Sequential swaps in a nanobody against a cellulase from Eubacteriales

The target is a cellulase from Eubacteriales, shown here as a sequence that may be one domain of the enzyme.

Target sequence: MLGQGIVVSAAKTPVAAHGRLSVKGVDLIDAKGKKFQLRGISSHGINWDVGAPYVNKASFKTLRNDWGVNAVRLAMYTSEYNGYCAGGNKENLKKQVRNGIKYATDLGMYVIIDWHILKDGNPKKQLKEAKSFFDTMSVQYKNQKNVIYEICNEPNGCSWNTIRDYAEQIIKVIRQNDANAVIILGTPNWSQLGSEVANHPIKGYKNIMYSLHFYANEKNTVNICLRSWMRAERKDWQ

Starting nanobody, the first template: QVQLQESGGGLVQAGGSLRLSCAASGNSIAGNAVGWYRQAPGKEREFVAAILPFGLTNYADSVKGRFTISRDNAKNTVYLQMNSLKPEDTAVYYCASDGLAYWGQGTQVTVSS

A model of the two together, with the target as the first chain:
Amino acid sequence: MLGQGIVVSAAKTPVAAHGRLSVKGVDLIDAKGKKFQLRGISSHGINWDVGAPYVNKASFKTLRNDWGVNAVRLAMYTSEYNGYCAGGNKENLKKQVRNGIKYATDLGMYVIIDWHILKDGNPKKQLKEAKSFFDTMSVQYKNQKNVIYEICNEPNGCSWNTIRDYAEQIIKVIRQNDANAVIILGTPNWSQLGSEVANHPIKGYKNIMYSLHFYANEKNTVNICLRSWMRAERKDWQ
Amino acid sequence: QVQLQESGGGLVQAGGSLRLSCAASGNSIAGNAVGWYRQAPGKEREFVAAILPFGLTNYADSVKGRFTISRDNAKNTVYLQMNSLKPEDTAVYYCASDGLAYWGQGTQVTVSS
């Protein structure tokens, strides 16, 4: 019995085909240096009954196979109802994040861990808890090629300098444990702060991307499918 | 919360066409991925088509070339254009959004021979 059942038509998983992602100029690239686009679907807040069931392996497999996505995004709210920083059960929320990472990893998908700043406004409001969370995750997932860190979803009501200072502190924490993981950070007021981000980017760190929310009423989409717009430079927003 | 409502189903002769609509209310789905599934009596629900932001689409092999998924963000609606219908396409058609978190109630499509 050959038992191989290996047919040339069997597709590799996204991670098997593309490997570790990195940023080169304005592009996200795969392990072979080819331009790569994350095509993913964000959960609703995993903090809530509507979002929590999203974190299961069968659902991720369905999304990969049926919808052709290569990534999932785990939205963990910080200050909203049941937020990680606002009365939510931290150990249960971390367990849900770990489960989502396990399922995505088993399925060869990329997984975005989304520290979902929204009602907080200024991400430095949550700085101590963010440092603790990202230290814990980056220690556990040290050098795991499919894990992507999104360190603030939609910061608002604060300057780019404030967001950059927050981001540099969190990036430093992650980089103590993982030199290569792609890190995504949000920008404030997309039209006003887009040029500030382009003119004053984070320097001294590799594999940094910025998210922009350009064309939809995004308040209700929870950053589904690359609202983060995985670009290293955002000069084209001008 | 988003609510999804399918419409446009009905009875059609084989070889005919229908256009299904998935209208969203409560929240915009302009940035969302939306998928269509169908379920015939006594069978498992099966994938038909999906549309992701920025124009990516995916189709089941059984409908590829006959069905086209599209979206109109101004109307907060996703469409499934079904051409060259076959009796095997007879099913209740459902739309789903937000990573399969939200489902419509379904619309019946019946293709007579």

The structures are computed models, and the verdicts on binding are scored from those models, not measured in a laboratory. Numbering runs sequentially along each chain, so the nanobody positions do not follow a standard antibody scheme.

1. The first mutant carries Ala50Leu, in CDR2. Once Ala50Leu is introduced, the binder becomes a far weaker binder by prediction. In the template, the small Ala50 packs against Trp67 of the target. With leucine there, the model no longer settles on a trustworthy pose, so no replacement contacts can be read. A likely reason is size: the bulkier side chain may not fit where alanine lies against the Trp67 ring. The template is unchanged.

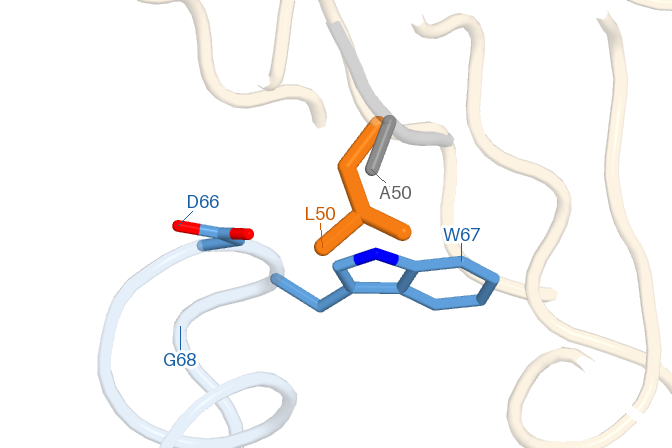
Ala50Leu with the old side chain in gray, the new one in orange and target residues Asp66, Trp67 and Gly68 in blue, the variant being laid onto the earlier design's pose. Dashes in these pictures mark polar contacts in a single prediction; a bond that most other predictions lack is treated as absent in the text.

2. The next mutant carries Gly99Arg, in CDR3. The Gly99Arg variant of this binder is predicted to be much weaker than the template. Gly99 has only marginal contact with the target's Ile41, Tyr54 and Leu63, and the arginine mutant yields no dependable interface to compare. These neighbors are largely hydrophobic, so a long, charged side chain is probably a poor match for them. The template stays as it was.

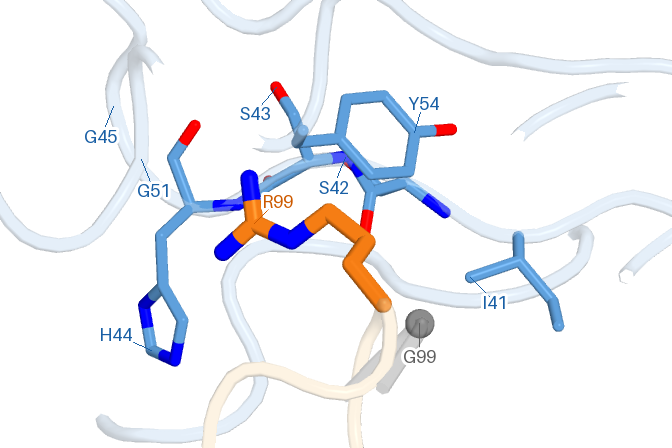
Gly99Arg laid onto the earlier design's pose, with target residues including Ile41, Ser43, His44 and Tyr54.

3. The adjacent CDR3 position is changed in Leu100Arg. Within the binder, the Leu100Arg change sharply decreases the predicted affinity for the target. Leu100 packs on the target's Thr62, Leu63 and Trp67, a mostly nonpolar patch. The arginine version has no reliably modelled pose. Placing a positive charge where a greasy side chain was buried against Leu63 and Trp67 plausibly accounts for the loss. The swap is not kept.

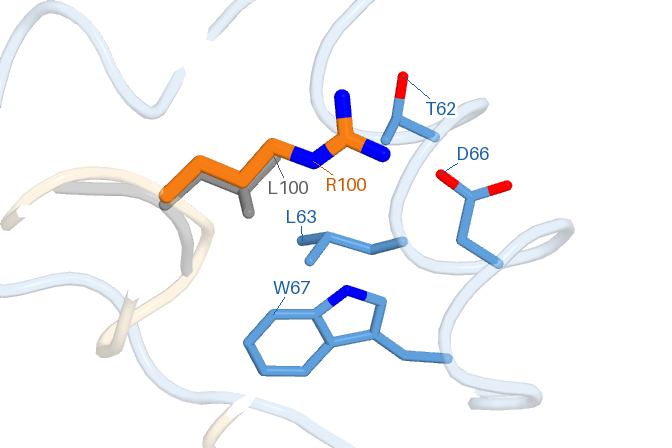
Leu100Arg laid onto the earlier design's pose, with target residues Thr62, Leu63, Asp66 and Trp67.

4. Two CDR1 swaps arrive together in Ser28Ala + Ala33Phe. Once the pair is introduced, the binder becomes a much weaker binder in the prediction. Ser28 only grazes the target's Asn220 and Thr221, whereas Ala33 packs on Ile41 and Trp67. The mutant's interface is too uncertain to read. The large phenylalanine ring may crowd the space that Ala33 fills, but the two swaps are not separated here, so the loss cannot be assigned to either. The template remains in place.

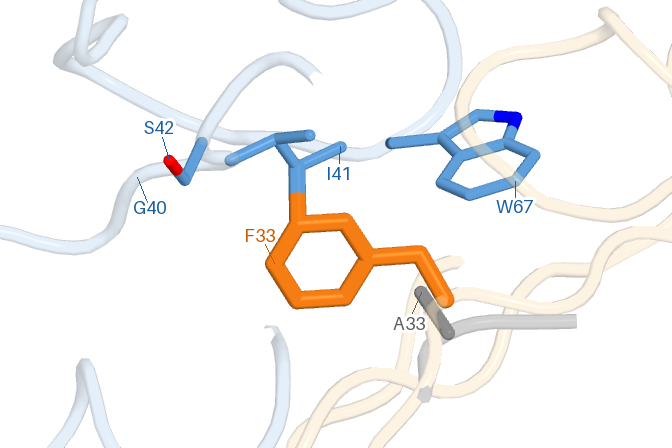
Close-up of Ala33Phe, with target residues Gly40, Ile41, Ser42 and Trp67.

5. Leu52Val trims a CDR2 side chain. The Leu52Val variant of this binder is predicted to be far weaker than the template. Leu52 packs on the target's Trp67, and no confident interface is recovered with valine. Both residues are hydrophobic, so polarity is not the issue; the shorter side chain may simply cover less of the tryptophan. Leucine is retained.

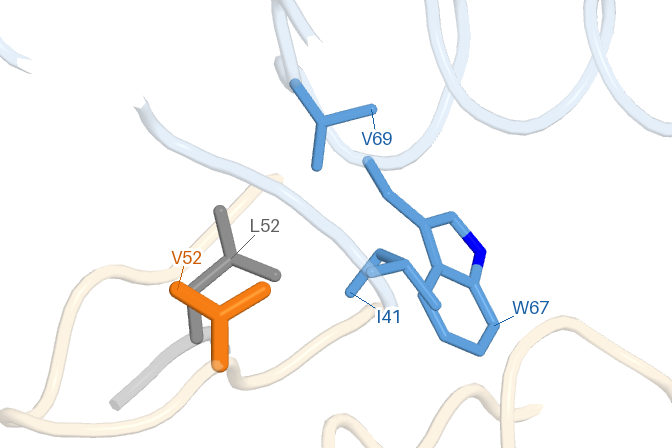
Leu52Val, with target residues Ile41, Trp67 and Val69.

6. Tyr102Asp falls near the end of CDR3. Within the binder, the Tyr102Asp change greatly decreases the expected affinity for the target. Tyr102 hydrogen-bonds to the target's His44 and packs on both His44 and Val50. For the aspartate mutant, the model offers no pose firm enough to interpret. Aspartate lacks the aromatic ring, which would explain a loss of packing. Tyrosine stays in the template.

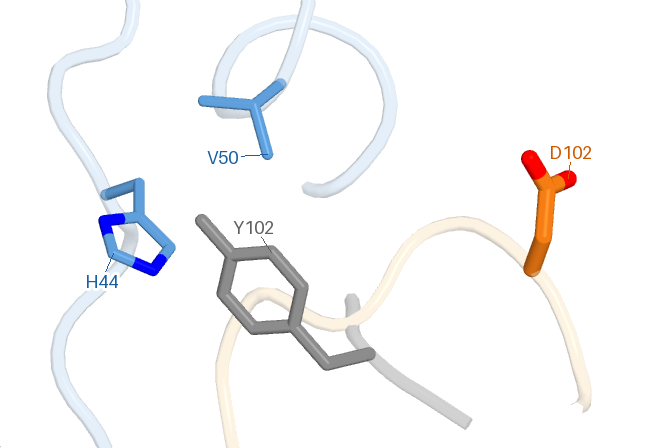
Tyr102Asp laid onto the earlier design's pose, with target residues His44 and Val50.

7. Ala30Arg + Gly31Asn changes two neighboring CDR1 residues. Once both are introduced, the binder becomes a tighter binder by prediction, and the pair is carried forward in a new template. Neither position holds a steady target contact before or after. The pose shifts, however, and CDR2 gains contacts: Leu52 now packs on the target's Ile41, Leu56 packs on Gln37, and the backbone of Thr57 hydrogen-bonds to Arg39. The benefit therefore appears indirect, and the contacts do not show which swap matters.

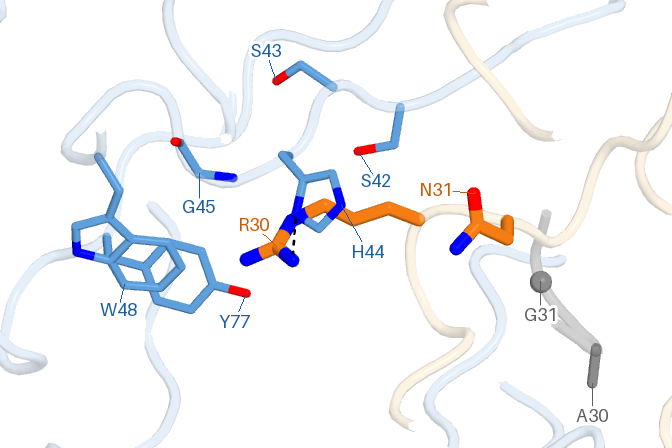
Ala30Arg + Gly31Asn, the old binder laid onto the new pose, with target residues including Ser43, His44, Trp48 and Tyr77.

8. Ala101Arg returns to CDR3. The Ala101Arg variant of this binder is predicted to be much weaker than the template. Ala101 packs on the target's Tyr54, and with arginine the modelled interface loses its certainty. A small nonpolar residue is being replaced by a long charged one, so either bulk or charge could be at fault. Alanine is kept.

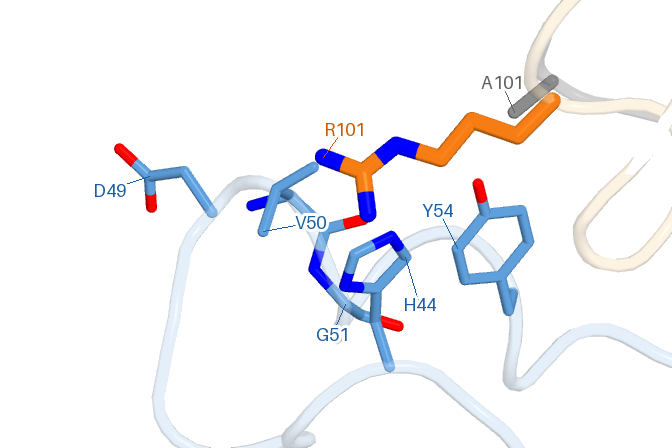
Ala101Arg laid onto the earlier design's pose, with target residues including His44, Val50 and Tyr54.

9. Asn58Gly removes a CDR2 side chain. Within the binder, the Asn58Gly change decreases the computed affinity for the target by a wide margin. The Asn58 side chain hydrogen-bonds to the backbone of the target's Asp66 and also packs on Trp67. Glycine has no side chain to do either job, which fits the failure to obtain a dependable pose. Asparagine remains.

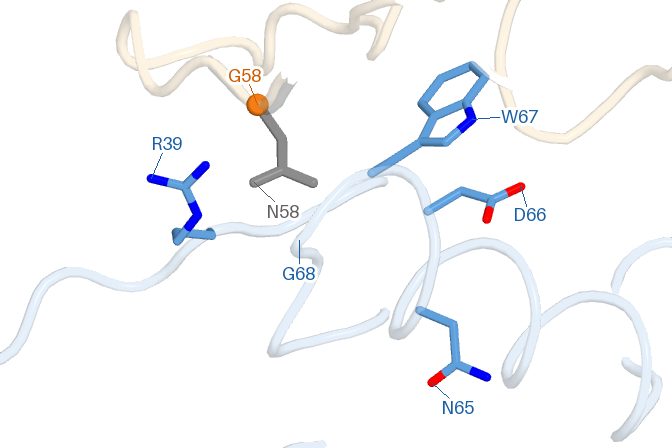
Asn58Gly laid onto the earlier design's pose, with target residues including Arg39, Asp66 and Trp67.

10. Gly99Leu revisits the CDR3 position tested earlier with arginine. Once Gly99Leu is introduced, the binder becomes a tighter binder in the prediction, and the mutant becomes the template. Where Gly99 only brushed the target's Tyr54, Ser59 and Leu63, Leu99 packs on Ile41, Ser43, Tyr54 and Leu63. The pose moves, costing the contacts of Leu52 with Ile41 and of Asn73 with Ala216. A nonpolar side chain suits this largely hydrophobic pocket, which probably outweighs those losses.

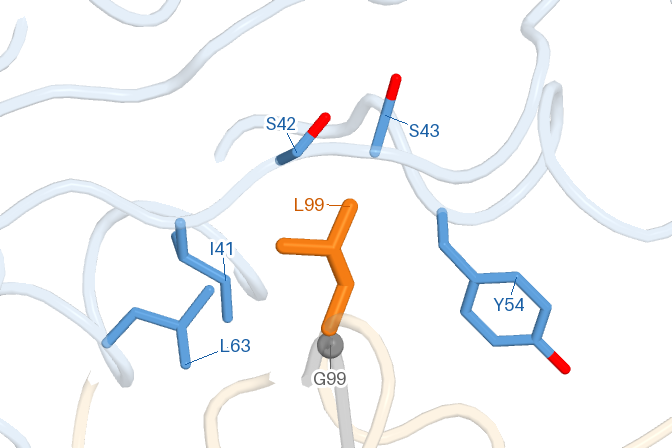
Gly99Leu, with target residues Ile41, Ser42, Ser43, Tyr54 and Leu63.

11. Gly35Thr + Phe54Trp pairs a swap in CDR1 with one in CDR2. The double variant of this binder is predicted to be far weaker than the template. Gly35 lies at the margin of the target's Trp67, and Phe54 has no steady contact. No new interface can be read with confidence. Both swaps add bulk, which may disturb the fit, but their effects cannot be told apart. Neither is retained.

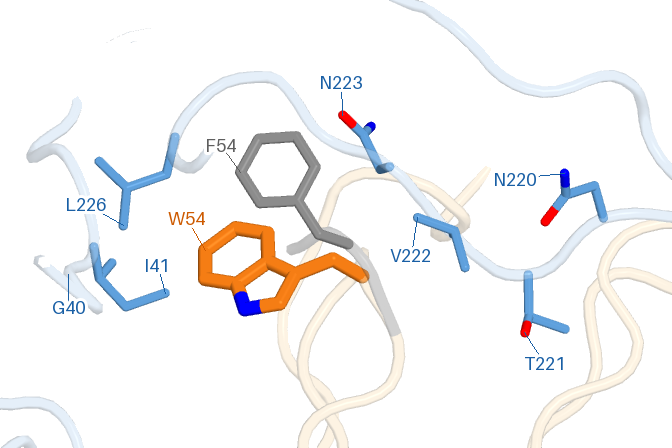
Close-up of Phe54Trp, with target residues including Ile41, Asn220, Val222 and Leu226.

12. Leu100Val makes a milder change at a position already tried with arginine. Within the binder, the Leu100Val change strongly decreases the predicted affinity for the target. Leu100 packs on the target's Thr62, Leu63 and Trp67; Val100 holds no steady contact. The pose shifts, and neighboring Leu99 also loses Ile41 and Ser43. Valine is still hydrophobic, so the shorter side chain may not reach well enough to hold this patch. The template keeps leucine.

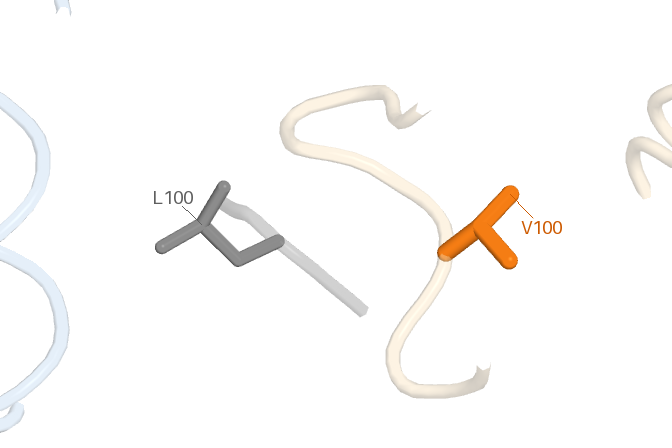
Leu100Val, the old binder laid onto the new pose, with no target residue close enough to be drawn.

13. Ser28Thr is a small CDR1 change. Once Ser28Thr is introduced, the binder becomes a tighter binder by prediction, and the swap joins the template. Neither Ser28 nor Thr28 makes a steady target contact. The pose shifts, and Tyr37 no longer packs on the target's Asp66. That is a loss, so the listed contacts leave the improvement unexplained.

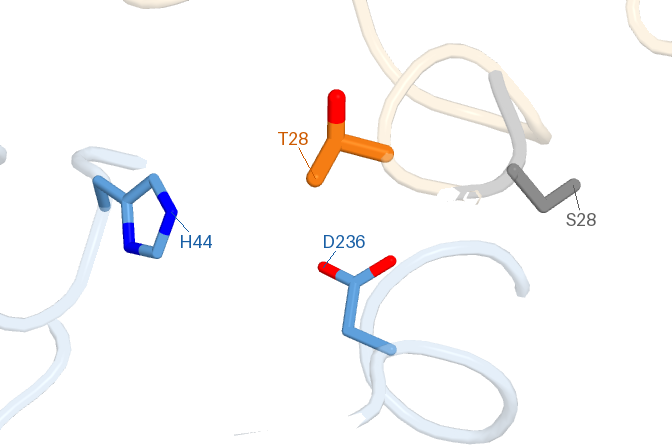
Ser28Thr, with target residues His44 and Asp236.

14. Leu56Ile exchanges one CDR2 hydrophobe for another. The Leu56Ile variant of this binder is predicted to be weaker than the template, though the drop is not among the large ones. Leu56 packs on the target's Gln37 and Arg39, while Ile56 keeps only Arg39 as the pose shifts. Since the two side chains are equal in size and polarity, their different branching is the likelier cause. Leucine stays.

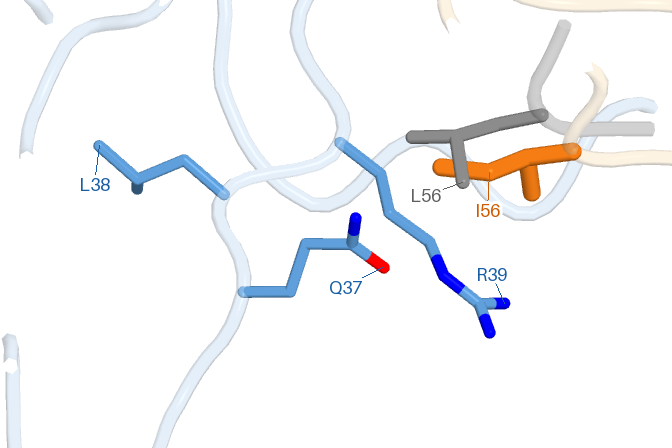
Leu56Ile, with target residues Gln37, Leu38 and Arg39.

15. Ala50Pro gives the first position a second test. Within the binder, the Ala50Pro change markedly decreases the modelled affinity for the target. Pro50 still packs on the target's Trp67, as Ala50 does. Elsewhere, the backbone hydrogen bond from Thr57 to Arg39 disappears, as does the packing of Asn58 on Trp67. Proline's rigid backbone may disturb the rest of CDR2. Alanine is retained.

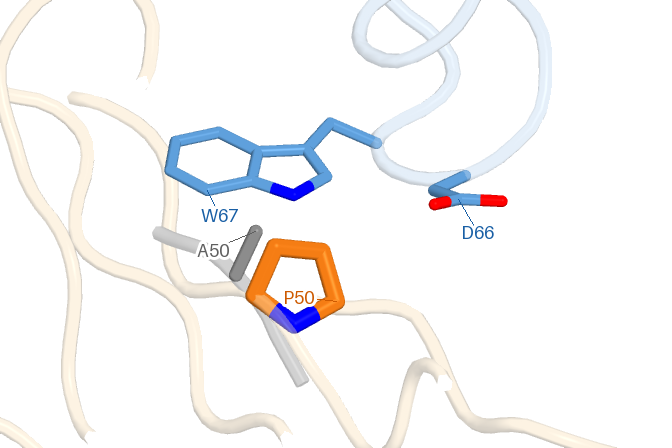
Ala50Pro, with target residues Asp66 and Trp67.

16. Val34Met lengthens a CDR1 side chain. Once Val34Met is introduced, the binder becomes a much weaker binder in the prediction. Both Val34 and Met34 touch the target's Trp67 only marginally. The pose shifts and Leu52 even gains packing on Ile41, so the contacts do not account for the loss. Valine remains.

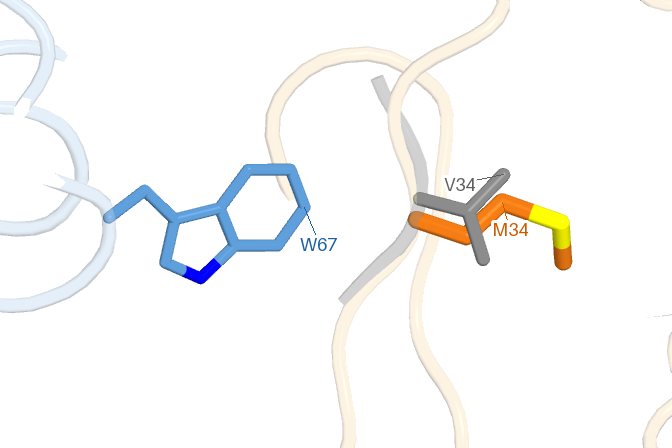
Val34Met, with target residue Trp67.

The best design overall is the template left standing, which combines Ser28Thr, Ala30Arg, Gly31Asn and Gly99Leu. It is predicted to bind far better than the starting nanobody, with a confidently modelled interface.

Final sequence: QVQLQESGGGLVQAGGSLRLSCAASGNTIRNNAVGWYRQAPGKEREFVAAILPFGLTNYADSVKGRFTISRDNAKNTVYLQMNSLKPEDTAVYYCASDLLAYWGQGTQVTVSS

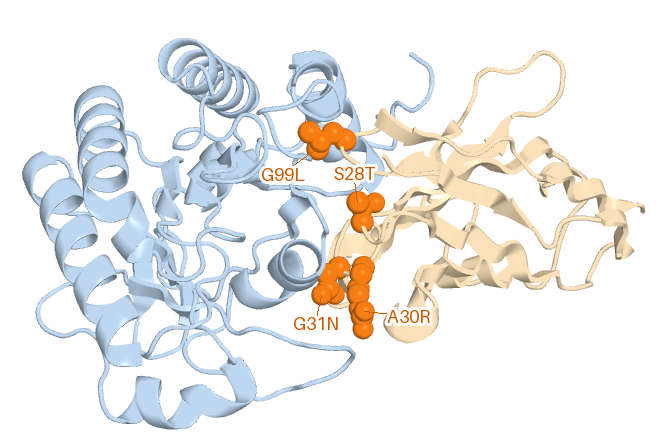
The whole final complex, with the target in pale blue, the binder in pale orange and the side chains that differ from the start as orange spheres.

For this target, the predictions favor a binder that closes around Trp67 with small and medium hydrophobic side chains and anchors beside it with a polar one. Position 50 favors alanine: both leucine and proline are predicted to cost a great deal. Leucine is favored at 52 and 100, where even valine falls well short, and at 56, where isoleucine is a milder step down. Position 99 favors leucine over glycine against Ile41, Tyr54 and Leu63, while arginine there is strongly disfavored. Charge is equally unwelcome at 100, and arginine fares no better at 101, beside Tyr54. Asn58 is best left in place for its hydrogen bond to the backbone of Asp66.

Other lessons are less certain. Tyr102 looks important in the starting design, but its His44 contact is absent from the final interface, and aspartate was tried only at the start. In CDR1, Ser28Thr and the Ala30Arg + Gly31Asn pair are favored without a direct contact to explain either when introduced, although Asn31 packs on the target's Arg231 and Ala232 in the final model. Val34 is better left alone, and added bulk at 33, 35 or 54 deserves caution, since those swaps were tested only in pairs.